Scientist: The target is an archaeal MPN domain-containing protein: MSWKIKKNVLDSILAFSKSFYPNEFSALLFCDLDTHVIKDIYFLPGTYSNDHSAYLRLDLAPMSLSLVGSIHSHPTGKGKPSLADLNFFSSKDINIITYFPFCLDCYECYNSKGEKISLEIVD

The starting minibinder is: MKTYRAKVIIVDENGEEETFSIIIMPDPEEDSEEYKKMFDAKYFYKNEDGDYVFENDKGKKIIIHILRELDN

Structure prediction before any mutation:
């Protein structure tokens, strides 16, 4: 089953990525695991770099089973993940990299193994 | 730790706005310094409406209005 993203969520992550340029933007994604639809964006400070306190917050969150997605932006370079990105991706089911200039097709998606996957836009 | 549905307004340097509905954890008041780092903001304050404002020194703002606490 392929992954899908709600259009308003994709618009949000691109808009946030543009707003934070030239700095990196990062957030977590709420995913419906039955339908494979990315439905919401979560702001959870400190989670991206394997911060111990961020992992504790995820364990305590009432929606933690649905927080299996991530997004971060690349202000330079396209959507190719770094080694650090690949290490972080291993803890998530779906990972999106947005990249400059953050146009509608300026993103790539990766599974937990760092393999590119396709993403269908839905309402 | 509690999660919240929030309205977020991005205000660019020209005053143009985009609005999004998101989920946040934790409340920005509980962890304002981590939110400042996340948003690359220099200032954090509450406005007259009680919204949380993260502002850089070039006029960009991220405004967070808590709509409700989420129970699961």

Colleague: All the structures and binding effects here are computed predictions, not laboratory measurements.

Scientist: What do Phe39→Lys and Leu70→Ile do to the binder?

Colleague: They bring a large predicted loss. Binder Phe39, in the first helix, rests against target Phe20 and Phe43, while loop residue Leu70 only grazes target Met63. The candidate cannot be placed reliably on the target. A charge among aromatic rings is a plausible cause, though the two changes aren't separated.

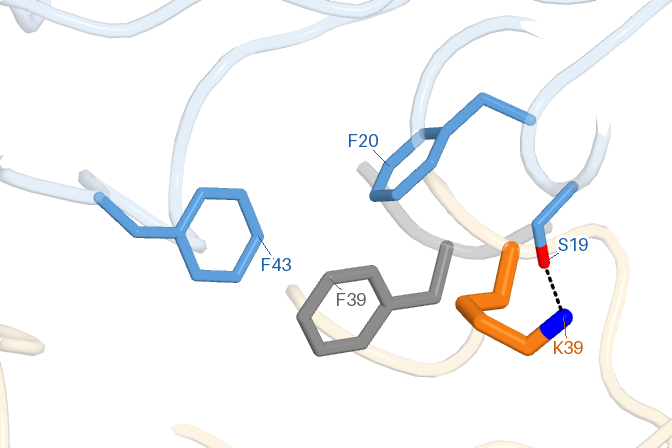
Binder Phe39→Lys is shown near target Ser19, Phe20 and Phe43, with the old side chain gray, the new one orange and target residues blue. Each close-up shows one of several predicted models, with close polar atoms joined by dashes; the discussion ignores those that don't recur across predictions.

Scientist: What about Arg5→Glu, in the first strand?

Colleague: It is predicted to bind far worse. Binder Arg5 forms a salt bridge with target Asp40, and with glutamate no dependable binding arrangement emerges. Reversing the charge probably turns attraction into repulsion.

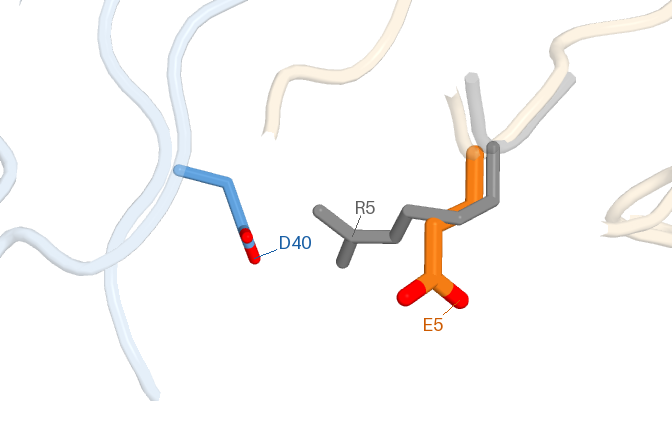
Binder Arg5→Glu is shown beside target Asp40.

Scientist: And Asp31→Glu, in a loop?

Colleague: Predicted affinity is about the same, so the start remains the reference. Binder Asp31 pairs with target Arg57, whereas the longer glutamate finds no lasting partner. Binder Pro26 picks up target Pro45, so the salt bridge may be either dispensable or compensated for.

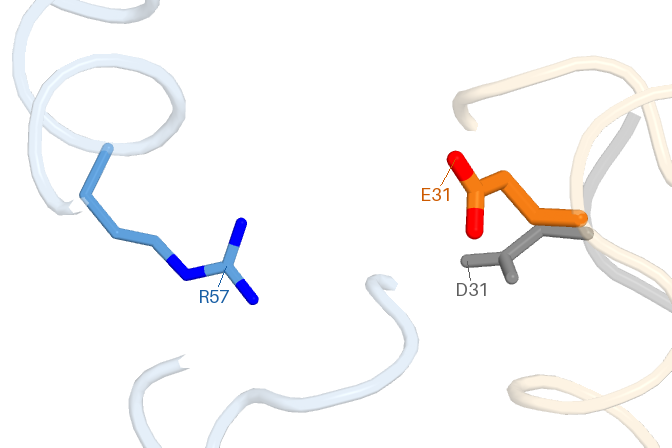
Binder Asp31→Glu appears with target Arg57.

Scientist: How does Phe39→His fare with Ile62→Val?

Colleague: That candidate is expected to be a weaker binder. Its His39 still meets target Phe20 and Phe43, while position 62, in the fifth strand, keeps a faint touch on target Ser19 but loses Phe20. Binder Asp40 also loses its hydrogen bond to target Asn23. The more polar histidine may suit the aromatic patch less well, but either change could be responsible.

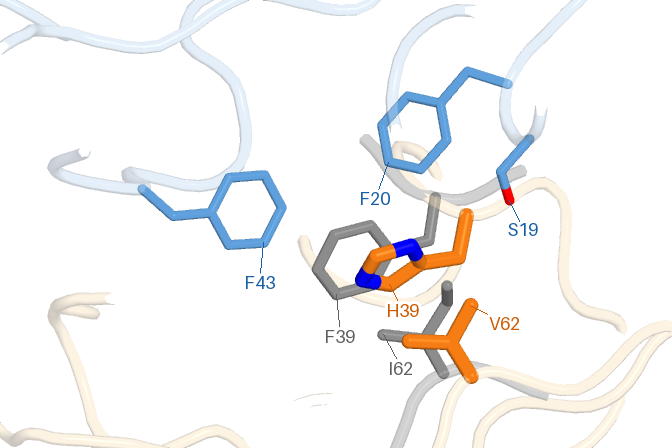
Binder Phe39→His and Ile62→Val appear with target Ser19, Phe20 and Phe43.

Scientist: What happens with Phe20→His, in the binder's second strand?

Colleague: It is expected to help, and becomes the reference. The phenylalanine lies against target Ser12, Ala15 and Phe16. Histidine gives up Ala15, keeps the other two and adds a hydrogen bond to Ser12. A ring with polar atoms seems to match this partly polar stretch of helix.

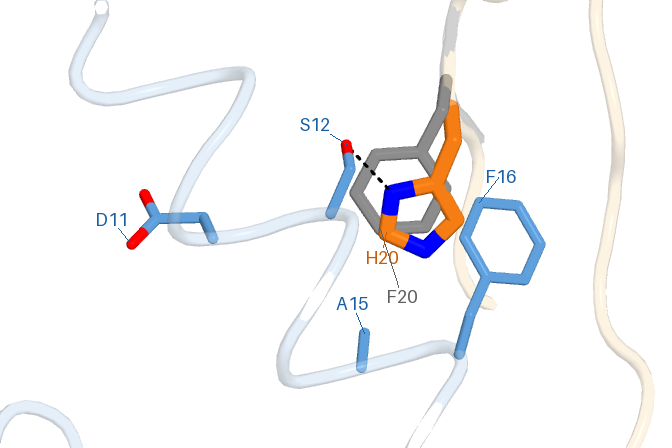
Binder Phe20→His is drawn with target Asp11, Ser12, Ala15 and Phe16.

Scientist: And His20→Ile together with Tyr35→Arg?

Colleague: Predicted affinity decreases sharply. Binder Ile20 touches target Phe16 but cannot make the side-chain hydrogen bond to Ser12. In the binder's first helix, Tyr35 lies on target Pro45, whereas arginine meets target Phe43. The binder shifts, pulling its Ile22 off target Phe16 and Phe43. Either change could drive that rearrangement.

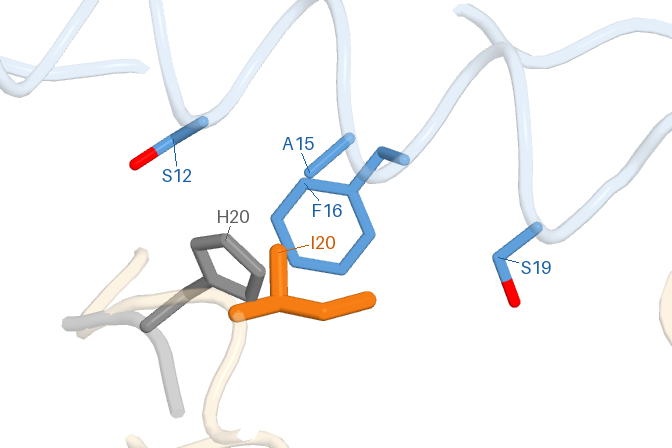
Binder His20→Ile is drawn with target Ser12, Ala15, Phe16 and Ser19.

Scientist: What does Asp71→Lys do, near the binder's C-terminus?

Colleague: Predicted binding is essentially unchanged, and the reference stays. Neither side chain at this loop position holds a contact with the target, which probably explains why the charge matters so little.

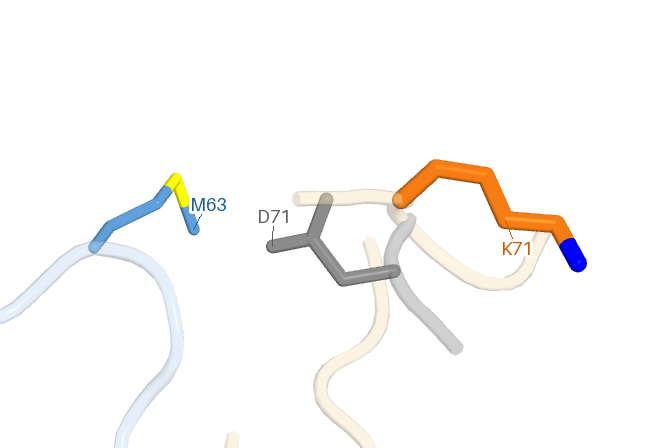
Binder Asp71→Lys is shown with target Met63.

Scientist: How about His20→Val with Ile22→Phe, both in the second strand?

Colleague: The pair is expected to hurt. Binder Val20 still touches target Ser12 and Phe16, without the hydrogen bond. Binder Ile22 nestles among target Phe16, Ile41 and Phe43, but phenylalanine instead meets target Asn8 and makes a backbone hydrogen bond to Ile41. The binder shifts, and its Ile23 loses its own backbone bond to that residue. The ring may be too bulky for the pocket, though its effect isn't isolated.

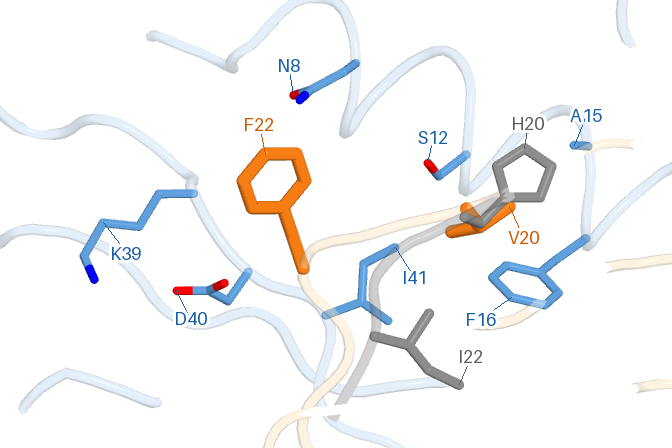
Binder His20→Val and Ile22→Phe appear with target residues including Asn8, Ser12, Phe16 and Ile41.

Scientist: And Ile22→Met with Ile24→Val, along that strand?

Colleague: This candidate is predicted to bind about as well as the reference, and isn't kept. Binder Met22 retains target Phe16, Ile41 and Phe43, and binder Val24 still reaches target Phe43. Both remain hydrophobic, and methionine's flexibility may let it fit where a rigid ring doesn't.

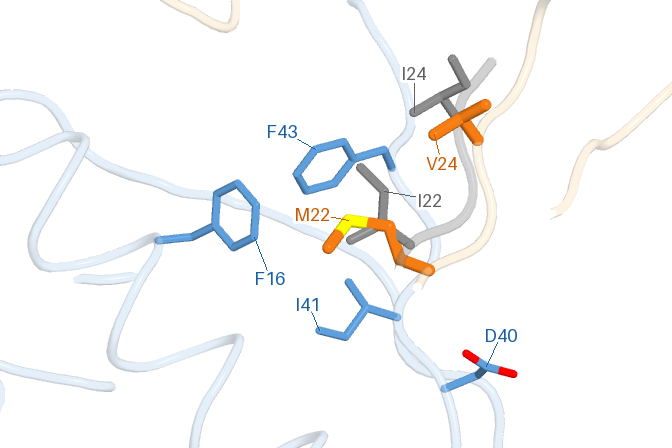
Binder Ile22→Met and Ile24→Val are shown with target Phe16, Asp40, Ile41 and Phe43.

Scientist: What about Ile22→Val alone?

Colleague: Predicted affinity increases, so Val22 joins His20 in the reference. Valine touches the same target residues, Phe16, Ile41 and Phe43, so the contacts don't explain the gain. One carbon smaller and still well suited to a strand, it may simply fit more comfortably.

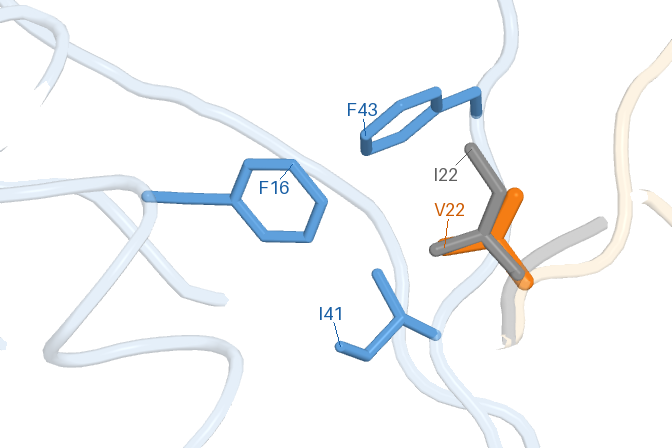
Binder Ile22→Val is drawn among target Phe16, Ile41 and Phe43.

Scientist: What follows from Ile23→Pro, next door?

Colleague: It is expected to be a much weaker binder. Binder Ile23 leans on target Asp40 and Tyr42, and its backbone hydrogen-bonds to target Ile41 and Phe43, pairing the two strands. With proline, the binder's placement becomes uncertain. Proline lacks an amide hydrogen and constrains the backbone, so it probably breaks that pairing.

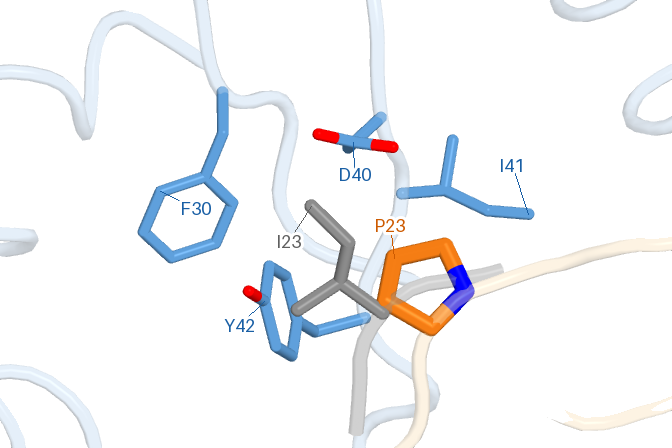
Binder Ile23→Pro appears with target Phe30, Asp40, Ile41 and Tyr42.

Scientist: And Glu34→Lys, in the first helix?

Colleague: There is no clear predicted gain or loss, so glutamate stays. It touches target Pro45 and Gly46. Lysine keeps Pro45 and adds a salt bridge to target Asp51 and a hydrogen bond to Ser53, but sits near the target's positive Arg57. That repulsion may cancel the new attractions.

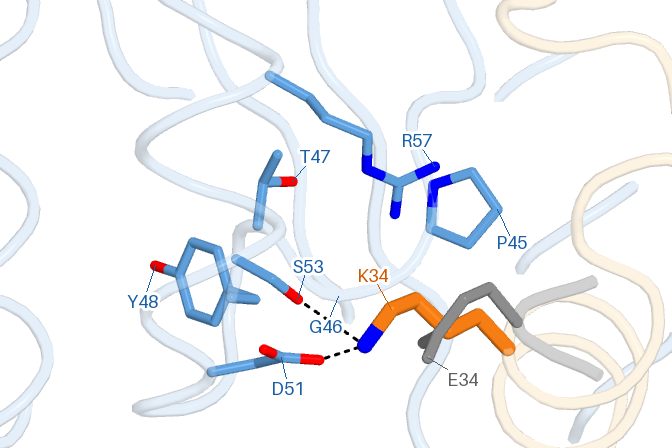
Binder Glu34→Lys is shown with target residues including Pro45, Gly46, Asp51, Ser53 and Arg57.

Scientist: How do Arg5→Gln and Val22→Ala fare together?

Colleague: They are expected to hurt substantially. Binder Gln5 loses the salt bridge to target Asp40 and finds no stable replacement. Binder Ala22 keeps target Phe43 but no longer reaches Phe16 or Ile41. Both the missing charge and an underfilled pocket could contribute.

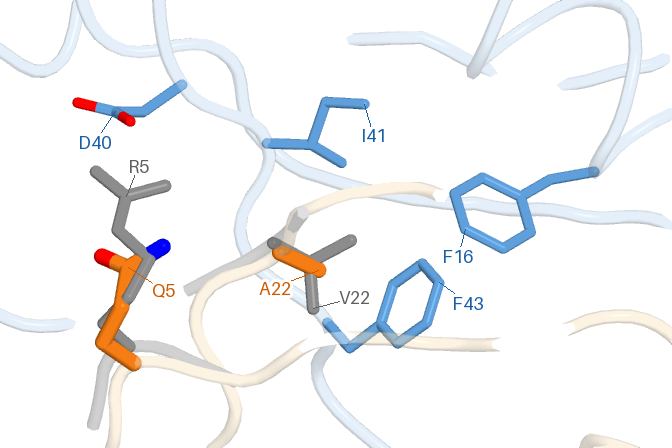
Binder Arg5→Gln and Val22→Ala appear with target Phe16, Asp40, Ile41 and Phe43.

Scientist: What about Ile10→Val, in the first strand?

Colleague: Predicted affinity stays roughly level, and the reference holds. Binder Ile10 touches target Phe16 and Ser19, and the shorter valine keeps only Phe16. Meanwhile binder Ile62 settles against target Phe20, perhaps making up the difference.

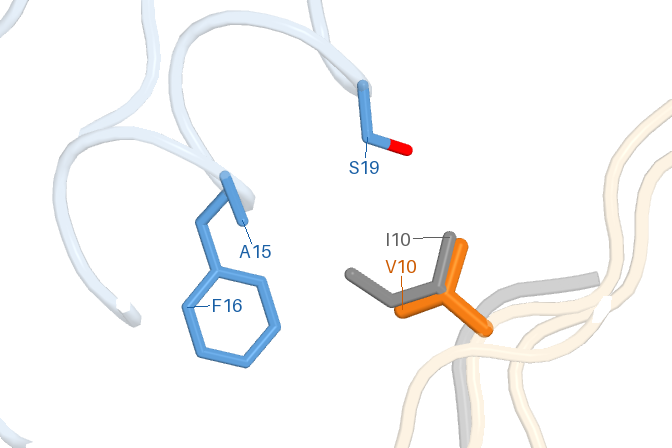
Binder Ile10→Val is drawn with target Ala15, Phe16 and Ser19.

Scientist: And His20→Phe with Val22→Ser?

Colleague: That is a large predicted loss. Binder Phe20 touches target Asp11, Ser12 and Ala15 but lacks the hydrogen bond, while binder Ser22 keeps target Ile41 and Phe43. Neither now reaches target Phe16. Phenylalanine undoes an earlier predicted gain, and a small polar serine probably suits the hydrophobic pocket poorly, but their shares are unknown.

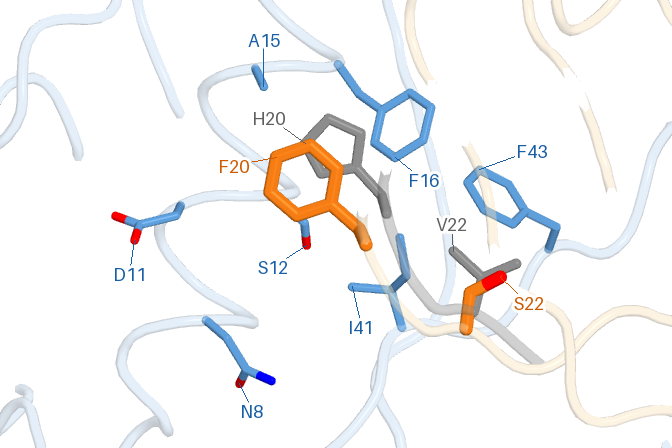
Binder His20→Phe and Val22→Ser appear with target residues including Asp11, Ser12, Ala15, Phe16, Ile41 and Phe43.

Scientist: What do Ile10→Leu and Asp40→Gln do to the binder?

Colleague: The candidate is predicted to bind better, and becomes the reference. Its Leu10 keeps target Phe16 but leaves Ser19. Binder Gln40, in a loop, preserves aspartate's hydrogen bond to target Asn23, rests against that residue and also bonds to the backbone of target Glu24. Elsewhere, binder Ile62 gains target Phe20, and binder Lys60 loses a hydrogen bond to target Ser19. Glutamine's longer, neutral side chain may suit the target loop, but neither change can take sole credit.

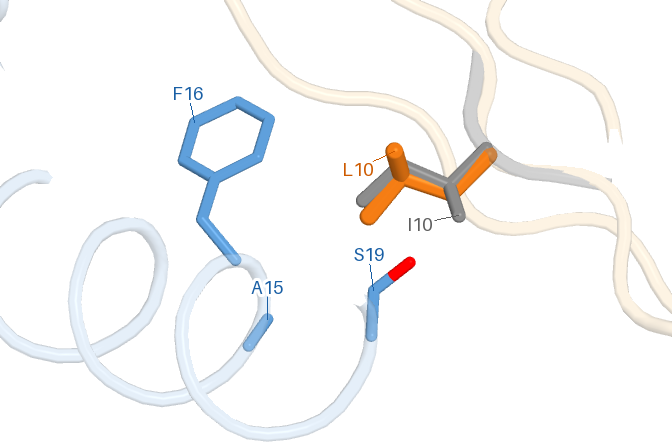
Binder Ile10→Leu is shown with target Ala15, Phe16 and Ser19.

Scientist: Which design is best overall?

Colleague: The one carrying Ile10→Leu, Phe20→His, Ile22→Val and Asp40→Gln. It is predicted to bind far better than the start, with a confidently modelled interface.

Its sequence is: MKTYRAKVILVDENGEEETHSVIIMPDPEEDSEEYKKMFQAKYFYKNEDGDYVFENDKGKKIIIHILRELDN

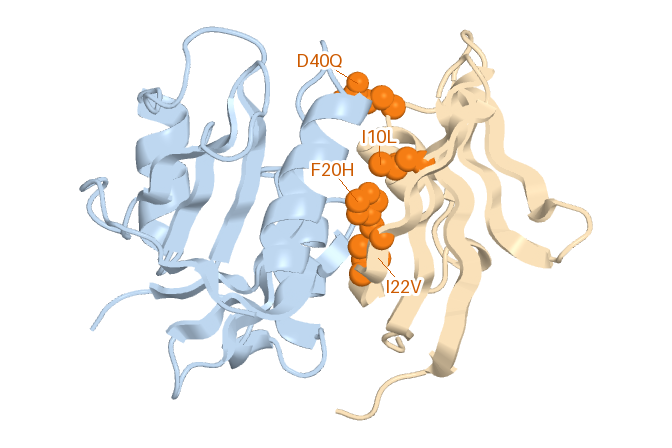
The whole final complex is shown with the target pale blue, the binder pale orange and side chains that differ from the start as orange spheres.

Scientist: So what does this target want from a binder?

Colleague: The predictions favor a strand that pairs with target Ile41 and Phe43 through the backbones of binder Ile23 and Met25. Beside it, binder position 22 prefers a modest hydrophobic side chain, with valine ahead of isoleucine. Histidine at binder position 20 combines packing on target Phe16 with a hydrogen bond to Ser12, and binder Arg5 supplies a positive charge opposite target Asp40.

Around that core, binder Val8 and Leu10 cover target Phe16, while binder Tyr35, Met38 and Phe39 present hydrophobic surface to the target's Phe43 and Pro45 patch. Glutamine at binder position 40, favored together with Leu10, hydrogen-bonds to the target's Asn23 and Glu24 loop.

In the binder, the predictions argue most directly against proline at 23 and a negative charge at 5. Paired changes also suggest avoiding aromatic, tiny or polar residues at 22, aliphatic ones at 20, arginine at 35, and charged or polar ones at 39. The changes at 31, 34 and 71 make little predicted difference, even where they add or remove a salt bridge.